# Reading an Antibody Interface, Mutation by Mutation

Target, the stress-response A/B barrel domain-containing protein from Alphaproteobacteria: MINHIVLFKFKESLSLQDIDHLFTQIRKLSEFFPGIQNFSWGPNNSSYGLNRGFEYALFLQFDSEETRKQYGAHPLNEEISEKIVRPALENGLESSLVVDFETV

Starting antibody, heavy-chain then light-chain variable domain, each numbered sequentially: VH: QVQLVQSGAEVKKPGASVKVSCRASGYTDTYIFFHWVRQAPGQGLEWMGWSYLGNGQANYTQKFQGRVTLTTDTSINTAYMELSRLRPDDTAVYYCARLGIDLESSFVLDPWGQGTLVTVSS VL: QSVLTQPPSASGSPGQSVTISCTGTSNDFGRGYFVSWYQHHPGKAPKLMIYEASKRASGVPDRFSGSKSGNTASLTVSGLQAEDEADYYCNSVLNADTWVFGGGTKLTVL

Structure prediction before any mutation:
């Protein structure tokens, strides 16, 4: 299992409804791929004072490297990223952080 | 405001090929999936495949096994469906449609082109 | 061949209600995000009526409604009118690369 975490800094102009719709589209995208599991998202509620402006996170798991490659290279992922996610980010790609890892 | 305009009707003989075009207007980018769907007389809608304008990637149903080629031309926002080794049962109306994705709706075929009648007869 | 099963025909009198079913497998419909219904009149392009199993497309009259329960999606046309006589297709996505239509239902207004 490959764990996939994305953190986001959204524009202040986005409503909570806009953010919900954005994550709903990502959830729909993830359901196109049978090897993706355990999609979830939410506001960053850490109390450590170390969020560095990343106010939202998503989590999902790929069952294999092949699933991760199919997801990452798929034109649907590109369309959602460019039409929906990127316009919502405060400063483009600098406003997202991606961490992939396998549990050791 | 988005429209899909297809090329005109065609008459072909068995064994020939046909190439149907679908031009998208009202778009400002290349993030466009073109889906192709046909309807033979007395039959239902049959999904054939899609192509992506942005990078030319395509996917087809297995039924058309090497007979269909879906291509794109980003310079004119146009998709093409080419079907080779035509048979009389390829007579159908061929539609293109766009995959719609936005914040309010998702993963639907809208809009559709007007359809292109392809007749295969000897 | 279609993996989504629809009755080949349905009928009703003006003013009545008709429900058209679309039955798939357990994995075809998921949360219903990808279930849609298209109306097709001869000589015209198909028209999107219902998306995400139950949401009406823009400009579609309130008498068209959709629902999903388990592996079955349903399109209901209430207050039948003559112009509702058409073919109706359900549609779903099997995976990222594969889309499927039901076999279609010819709706006749008696």
């Amino acid at each position: 299992m490959i764990n996939h975490i994305v953190l986001f800094k959204f524009k202040e102009s986005l409503s909570l409804q806009d953010i919900d719709h954005l994550f709903t589209q990502i959830r729909k995208l993830s359901e196109f791929f049978p090897g993706i599991q355990n999609f979830s998202w939410g506001p960053n509620n850490s109390s450590y004072g170390l969020n560095r402006g990343f106010e939202y996170a998503l989590f999902l798991q790929f069952d294999s490297e092949e699933t991760r490659k199919q997801y990452g290279a798929h034109p649907l992922n590109e369309e959602i990223s460019e039409k929906i996610v990127r316009p919502a980010l405060e400063n483009g790609l600098e406003s997202s952080l991606v961490v992939d890892f396998e549990t050791v | 405001q988005v429209q899909l305009v297809q090329s005109g009707a065609e008459v072909k003989k068995p064994g020939a090929s046909v190439k149907v075009s679908c031009r998208a207007s009202g778009y400002t980018d290349t993030y466009i999936f073109f889906h192709w769907v046909r309807q033979a007389p007395g039959q239902g809608l049959e999904w054939m495949g899609w192509s992506y304008l942005g990078n030319g990637q395509a996917n087809y149903t297995q039924k058309f096994q090497g007979r269909v080629t879906l291509t794109t031309d980003t310079s004119i926002n146009t998709a093409y469906m080419e079907l080779s080794r035509l048979r009389p049962d390829d007579t159908a109306v061929y539609y293109c449609a766009r995959l719609g994705i936005d914040l309010e709706s998702s993963f639907v075929l809208d809009p559709w082109g007007q359809g292109t009648l392809v007749t295969v007869s000897s | 061949q279609s993996v989504l099963t629809q009755p080949p025909s349905a009928s009703g009198s003006p003013g009545q209600s008709v429900t058209i079913s679309c039955t798939g497998t357990s994995n075809d419909f998921g949360r219903g995000y990808f279930v849609s219904w298209y109306q097709h009149h001869p000589g015209k392009a198909p028209k999107l009526m219902i998306y995400e199993a139950s949401k009406r497309a823009s400009g579609v009259p309130d008498r068209f409604s959709g629902s999903k329960s388990g592996n079955t999606a349903s399109l209901t046309v209430s207050g039948l009118q003559a112009e509702d006589e058409a073919d109706y297709y359900c549609n779903s996505v099997l995976n990222a690369d594969t889309w499927v239509f039901g076999g279609g239902t010819k709706l006749t207004v008696l």

The structures and binding effects described here were all computed; none was measured in an experiment.

## Heavy-chain CDR-H1 and CDR-H3 against the helices

The first candidate carried alanine in place of heavy-chain Phe33, tyrosine in place of heavy-chain Phe107 and leucine in place of light-chain Tyr33. Together they were predicted to be severely damaging, so the starting design stayed the parent. In it, heavy-chain Phe33 lay against target Pro75, Leu76 and Glu79, heavy-chain Phe107 against target Lys28 and Phe32, and light-chain Tyr33 against target Arg27, Lys28 and Glu31. The model found no reliable placement for any of the replacements. Losing aromatic surface at two of the sites may have contributed, but the three effects cannot be separated.

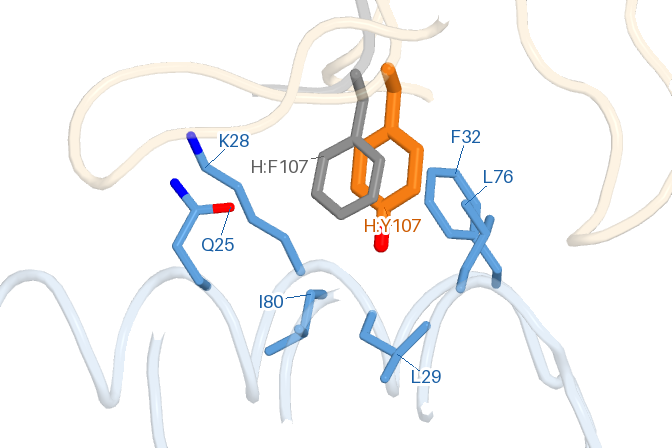
Close-up of tyrosine in place of heavy-chain Phe107 near target Lys28, Phe32 and Leu76, with the old side chain gray, the new one orange and the target's residues blue. Here and below, any dashes link polar atoms that lie close in one sampled model; only those that persist from model to model count as bonds in the text.

The second candidate placed threonine at heavy-chain Tyr31 and valine at heavy-chain Ile101. The pair was predicted to be advantageous and became the new parent. Tyr31, in CDR-H1, had rested on target Glu78, Glu79, Glu82 and Lys83; the threonine touched fewer residues but hydrogen-bonded to Glu79 and Lys83. In CDR-H3, Val101 kept the contact with target Ile80 and added one with Glu79. A small polar side chain probably suits this charged helix surface, though the valine may share the credit.

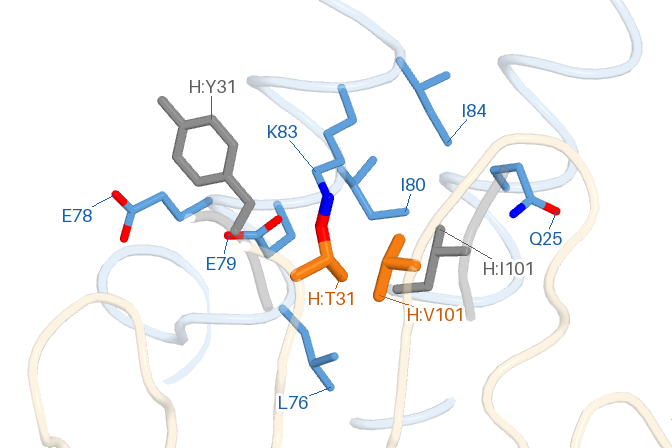
Close-up of threonine in place of heavy-chain Tyr31 and valine in place of heavy-chain Ile101, near target Glu79, Ile80 and Lys83.

Next came leucine in place of heavy-chain Phe33 and isoleucine in place of heavy-chain Ser106. This candidate, too, was predicted to be advantageous, and it replaced the parent. Leu33 kept the contact with target Pro75 but gave up Leu76. Ser106 had made only slight contact with target Lys28, whereas Ile106 reached Gln25, Lys28, Leu29, Leu76 and Ile80. The likeliest reason is the extra hydrophobic surface at position 106, against a patch that includes Leu29, Leu76 and Ile80.

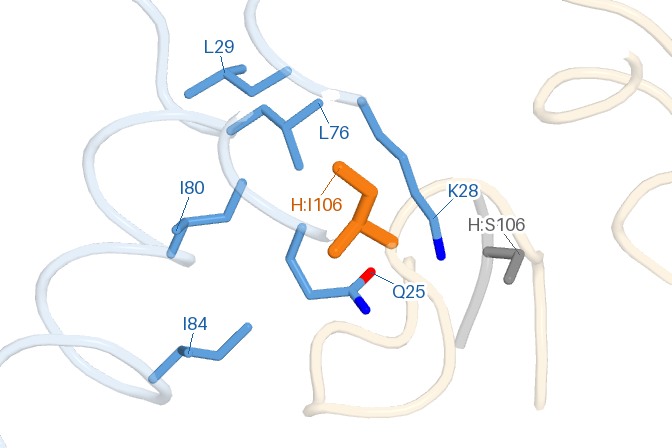
Close-up of isoleucine in place of heavy-chain Ser106, near target Gln25, Lys28, Leu29, Leu76 and Ile80.

## CDR-H2 at Pro75 and the tip of CDR-H3

Leucine in place of heavy-chain Trp50 and tryptophan in place of heavy-chain Leu99 made up the next candidate. It was predicted to be damaging, and the parent was kept. Trp50, in CDR-H2, had lain against target Pro75; Leu50 made no lasting contact. In CDR-H3, Trp99 gained a contact with target Leu76, but elsewhere heavy-chain Asp29 lost its salt bridge with target Lys83. The new aromatic contact apparently did not make up for these losses.

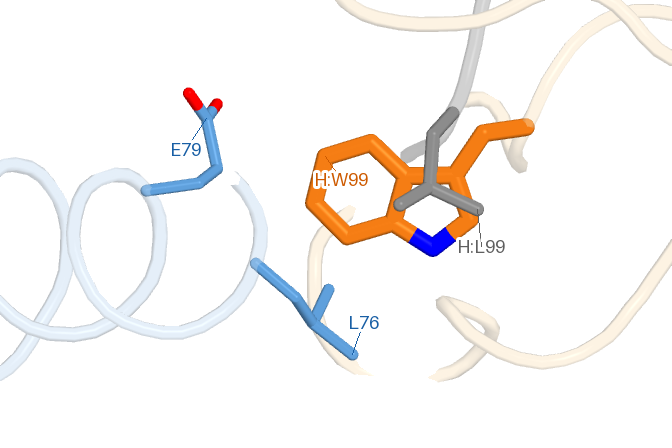
Close-up of tryptophan in place of heavy-chain Leu99, near target Leu76 and Glu79.

Another candidate combined glutamine in place of heavy-chain Trp50, histidine in place of heavy-chain Ile106 and aspartate in place of light-chain Glu52. It was predicted to be severely damaging, leaving the parent unchanged. Gln50 lost the contact with target Pro75. His106 hydrogen-bonded to target Gln25 but no longer touched Lys28, Leu29 or Leu76. In CDR-L2, Asp52 kept the salt bridge with target Lys28, without the closer packing of glutamate. A plausible reason is that polar groups replaced hydrophobic ones at two buried contacts, though the shares are unknown.

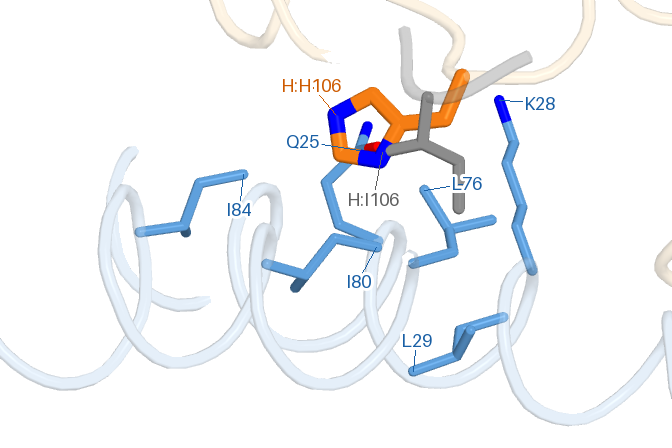
Close-up of histidine in place of heavy-chain Ile106, near target Gln25, Lys28, Leu29 and Ile80.

The following candidate had tyrosine in place of heavy-chain Asp102 and aspartate in place of heavy-chain Ser105. This pair was predicted to be severely damaging, and the parent stood. Asp102 had only grazed target Gln25 and Ile84, and Tyr102 found no lasting partner. Asp105 did form a salt bridge with target Lys28, but heavy-chain Val101 lost its contacts with Glu79 and Ile80. The bulk of Tyr102 may have disturbed the loop; the gained salt bridge does not explain the decline.

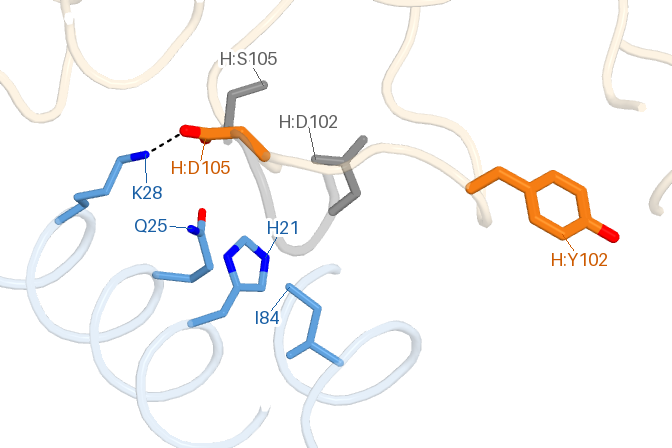
Close-up of aspartate in place of heavy-chain Ser105 and tyrosine in place of heavy-chain Asp102, near target His21, Gln25, Lys28 and Ile84.

## Light-chain CDR-L1 and CDR-L3

One candidate changed only the light-chain: phenylalanine in place of Tyr33, valine in place of Asn95 and valine in place of Ala96. It was predicted to be damaging, and the parent was retained. Tyr33 had lain against target Lys28 and Glu31; Phe33 shifted to Arg27. Val95 gained a contact with target Pro34, while position 96 made only light contact before and after. Removing the tyrosine's polar hydroxyl from a charged surface may have hurt, but the CDR-L3 mutations could also have contributed.

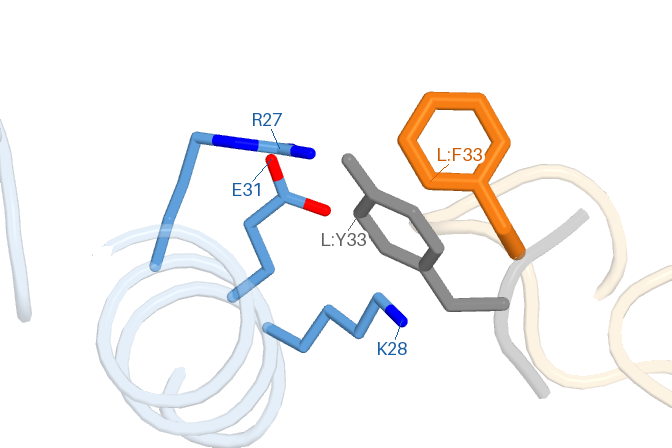
Close-up of phenylalanine in place of light-chain Tyr33, near target Arg27, Lys28 and Glu31.

Position 33 was then changed in both chains, with phenylalanine in place of heavy-chain Leu33 and arginine in place of light-chain Tyr33. The result was predicted to be severely damaging, so the parent did not change. Heavy-chain Phe33 touched Leu76 and Glu79 as well as Pro75. Light-chain Arg33 formed a salt bridge with target Glu31, but it also sat close to the like charge of target Arg27. That repulsion is a reasonable suspect, though the heavy-chain mutation cannot be excluded.

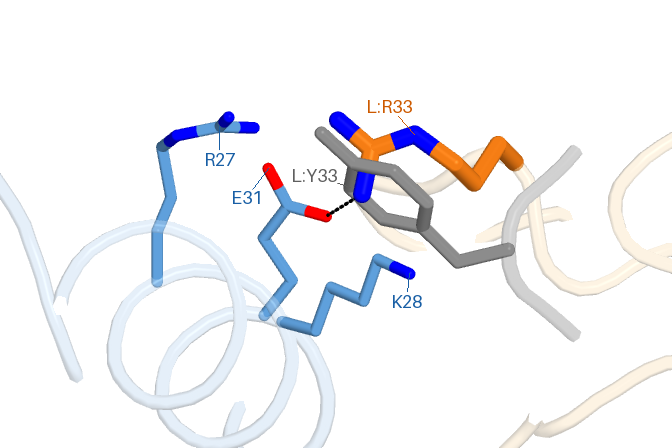
Close-up of arginine in place of light-chain Tyr33, near target Arg27, Lys28 and Glu31.

## CDR-H2 at His74, Pro75 and Glu79

Tyrosine in place of heavy-chain Trp50, serine in place of heavy-chain Asn55 and alanine in place of light-chain Leu94 formed the next candidate. It was predicted to be advantageous and became the parent. Tyr50 kept the contact with target Pro75 and added a hydrogen bond to target His74. Asn55 had merely brushed Glu78, and Leu94 had no lasting contact; neither replacement gained one. Tyrosine's mix of aromatic ring and polar hydroxyl is the likeliest reason, although the three mutations were not tested apart.

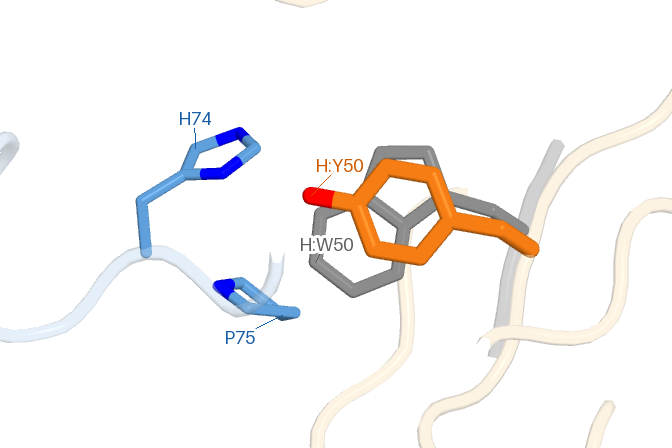
Close-up of tyrosine in place of heavy-chain Trp50, near target His74 and Pro75.

Phenylalanine in place of heavy-chain Tyr52 was then paired with valine in place of heavy-chain Leu103. The combination was predicted to be severely damaging, and the parent remained. Phe52 still lay against target Pro75, Glu78 and Glu79, but the hydrogen bond to Glu79 was gone. Val103 kept its contact with target His21 and lost both Leu22 and a backbone hydrogen bond to Gln25. Losing a polar partner for Glu79 probably mattered, as may the smaller side chain at position 103.

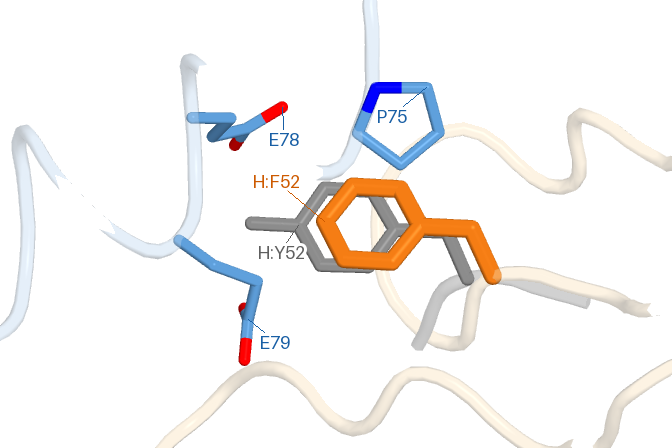
Close-up of phenylalanine in place of heavy-chain Tyr52, near target Pro75, Glu78 and Glu79.

## CDR-H1 along Glu79 and Lys83

The next candidate had leucine in place of heavy-chain Ile32 and phenylalanine in place of heavy-chain Leu33. It was predicted to be damaging, and the parent was kept. Position 32 made only slight contact either way. Phe33 again added Leu76 and Glu79 to its contact with Pro75, yet heavy-chain Tyr27 lost its hydrogen bond to target Lys83 and heavy-chain Asp29 its packing there. The larger ring may have crowded CDR-H1, a tentative reading.

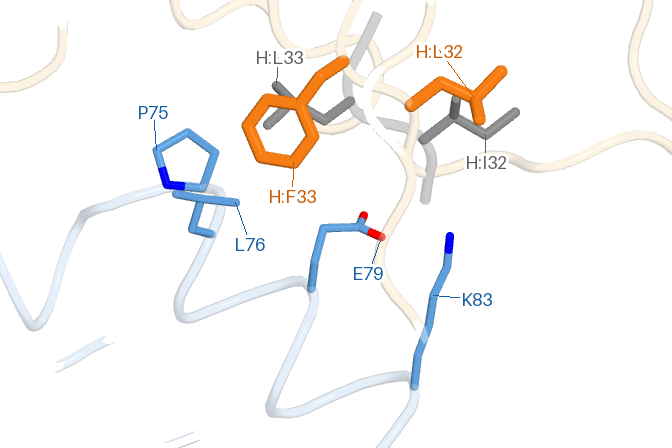
Close-up of phenylalanine in place of heavy-chain Leu33 and leucine in place of heavy-chain Ile32, near target Pro75, Leu76, Glu79 and Lys83.

Two larger side chains followed: tyrosine in place of heavy-chain Thr31 and phenylalanine in place of heavy-chain Val101. Together they were predicted to be severely damaging, and the parent held. Tyr31 kept the backbone hydrogen bond to target Lys83 but lost the one to Glu79, touching Glu82 instead. Phe101 kept Val101's contacts with Glu79, Ile80 and Ile84 and added Lys83. Heavy-chain Tyr52 also lost its hydrogen bond to Glu79. Added bulk probably disturbed the polar contacts, but which mutation was responsible is unclear.

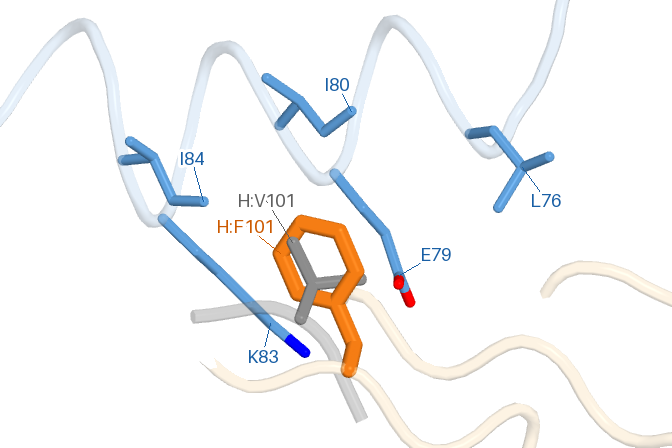
Close-up of phenylalanine in place of heavy-chain Val101, near target Glu79, Ile80, Lys83 and Ile84.

## The rim and the aromatic corner

Lysine in place of heavy-chain Gln57 and asparagine in place of light-chain Asp97 came next. The pair was predicted to be severely damaging, so the parent was unchanged. Lys57 kept target Pro75 and gained both a salt bridge with Glu78 and a hydrogen bond to the backbone of Ala73. Asn97 kept the hydrogen bond to target His74 but not the packing. Meanwhile, heavy-chain Tyr50 lost its hydrogen bond to His74. The local gains do not explain the result.

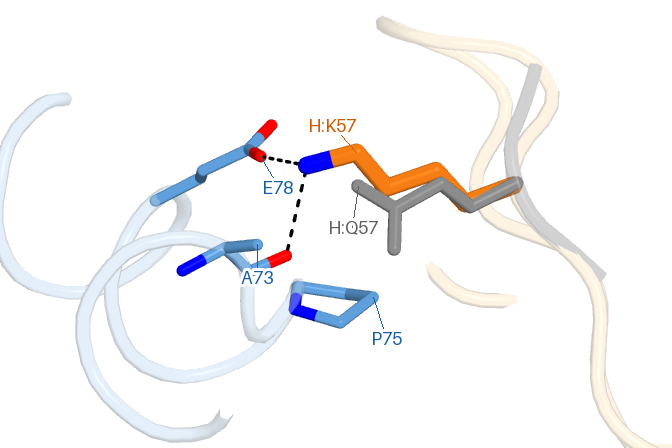
Close-up of lysine in place of heavy-chain Gln57, near target Ala73, Pro75 and Glu78.

A further candidate put aspartate in place of heavy-chain Ser105 and tryptophan in place of heavy-chain Phe107. It was predicted to be severely damaging, and the parent stayed. Asp105 made no lasting contact this time. Trp107 kept Phe107's contacts with Lys28, Phe32 and Leu76, added Leu29 and Ile80, and hydrogen-bonded to Gln25. Even so, heavy-chain Asp29 lost its salt bridge with Lys83, and Thr31 its hydrogen bond to Glu79. Tryptophan may simply be too large here, since its own contacts looked richer.

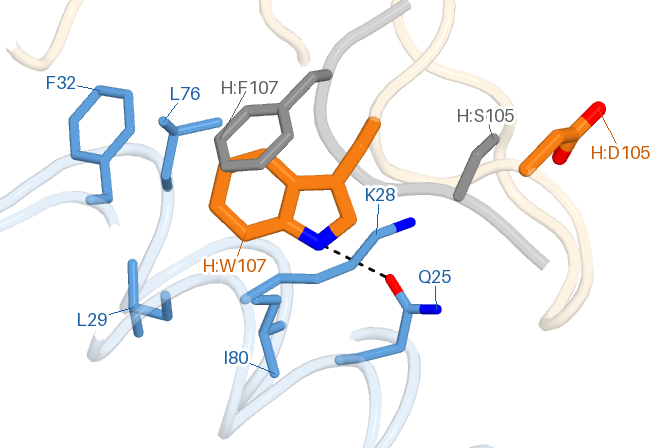
Close-up of tryptophan in place of heavy-chain Phe107 and aspartate in place of heavy-chain Ser105, near target Gln25, Lys28, Phe32 and Leu76.

Isoleucine in place of heavy-chain Asp29, threonine in place of heavy-chain Ile32 and phenylalanine in place of heavy-chain Tyr52 were combined in another candidate. It was predicted to be severely damaging, and the parent was retained. Ile29 lost the salt bridge with target Lys83, and Phe52 lost the hydrogen bond to Glu79; Thr32 gained a contact with Glu79. Removing charge and polarity beside charged residues is the probable cause, with the shares unresolved.

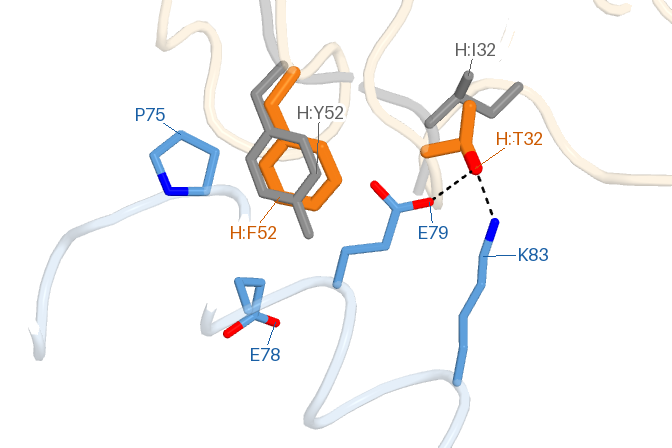
Close-up of phenylalanine in place of heavy-chain Tyr52 and threonine in place of heavy-chain Ile32, near target Pro75, Glu78, Glu79 and Lys83.

The best design overall was therefore the candidate that brought in heavy-chain Tyr50, predicted to bind far better than the starting antibody: VH: QVQLVQSGAEVKKPGASVKVSCRASGYTDTTILFHWVRQAPGQGLEWMGYSYLGSGQANYTQKFQGRVTLTTDTSINTAYMELSRLRPDDTAVYYCARLGVDLESIFVLDPWGQGTLVTVSS VL: QSVLTQPPSASGSPGQSVTISCTGTSNDFGRGYFVSWYQHHPGKAPKLMIYEASKRASGVPDRFSGSKSGNTASLTVSGLQAEDEADYYCNSVANADTWVFGGGTKLTVL

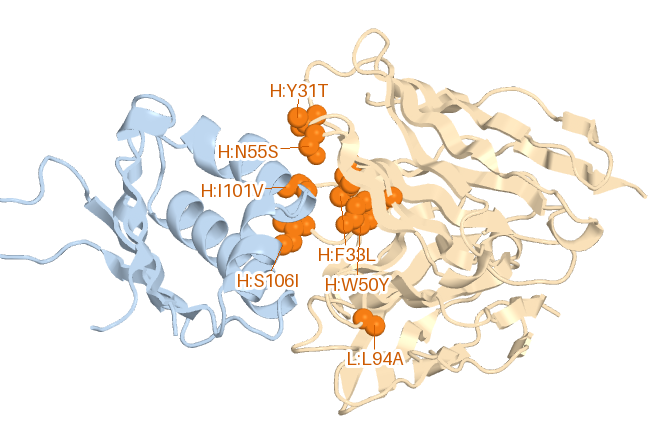
The whole final complex, with the target pale blue, the binder pale orange and the side chains that differ from the start shown as orange spheres.

## What this target wants from a binder

The predictions favored a polar, charge-matched CDR-H1 and CDR-H2 along target Glu79 and Lys83: heavy-chain Asp29 for Lys83, a small Thr31, and Tyr52 with its hydroxyl intact. Both candidates with Phe52 fell sharply, though never with that mutation alone. At heavy-chain position 50, beside Pro75 and His74, tyrosine was favored over tryptophan, while leucine and glutamine lost the proline contact.

Heavy-chain position 106 favored a hydrophobic side chain against Leu29 and Ile80, and position 101 a compact one such as valine. Leucine was favored at heavy-chain position 33 and phenylalanine at 107, although their alternatives were always tested in company. On the light-chain, the predictions favored keeping Tyr33 near Lys28 and Glu31, and Glu52 for its salt bridge with Lys28.

What to avoid, on this evidence, is extra bulk in CDR-H1 and CDR-H3, loss of polar groups facing Glu79 and Lys83, and added positive charge near Arg27. More contacts did not guarantee a better prediction: Phe33 and Trp107 on the heavy-chain both touched more of the target in candidates that declined.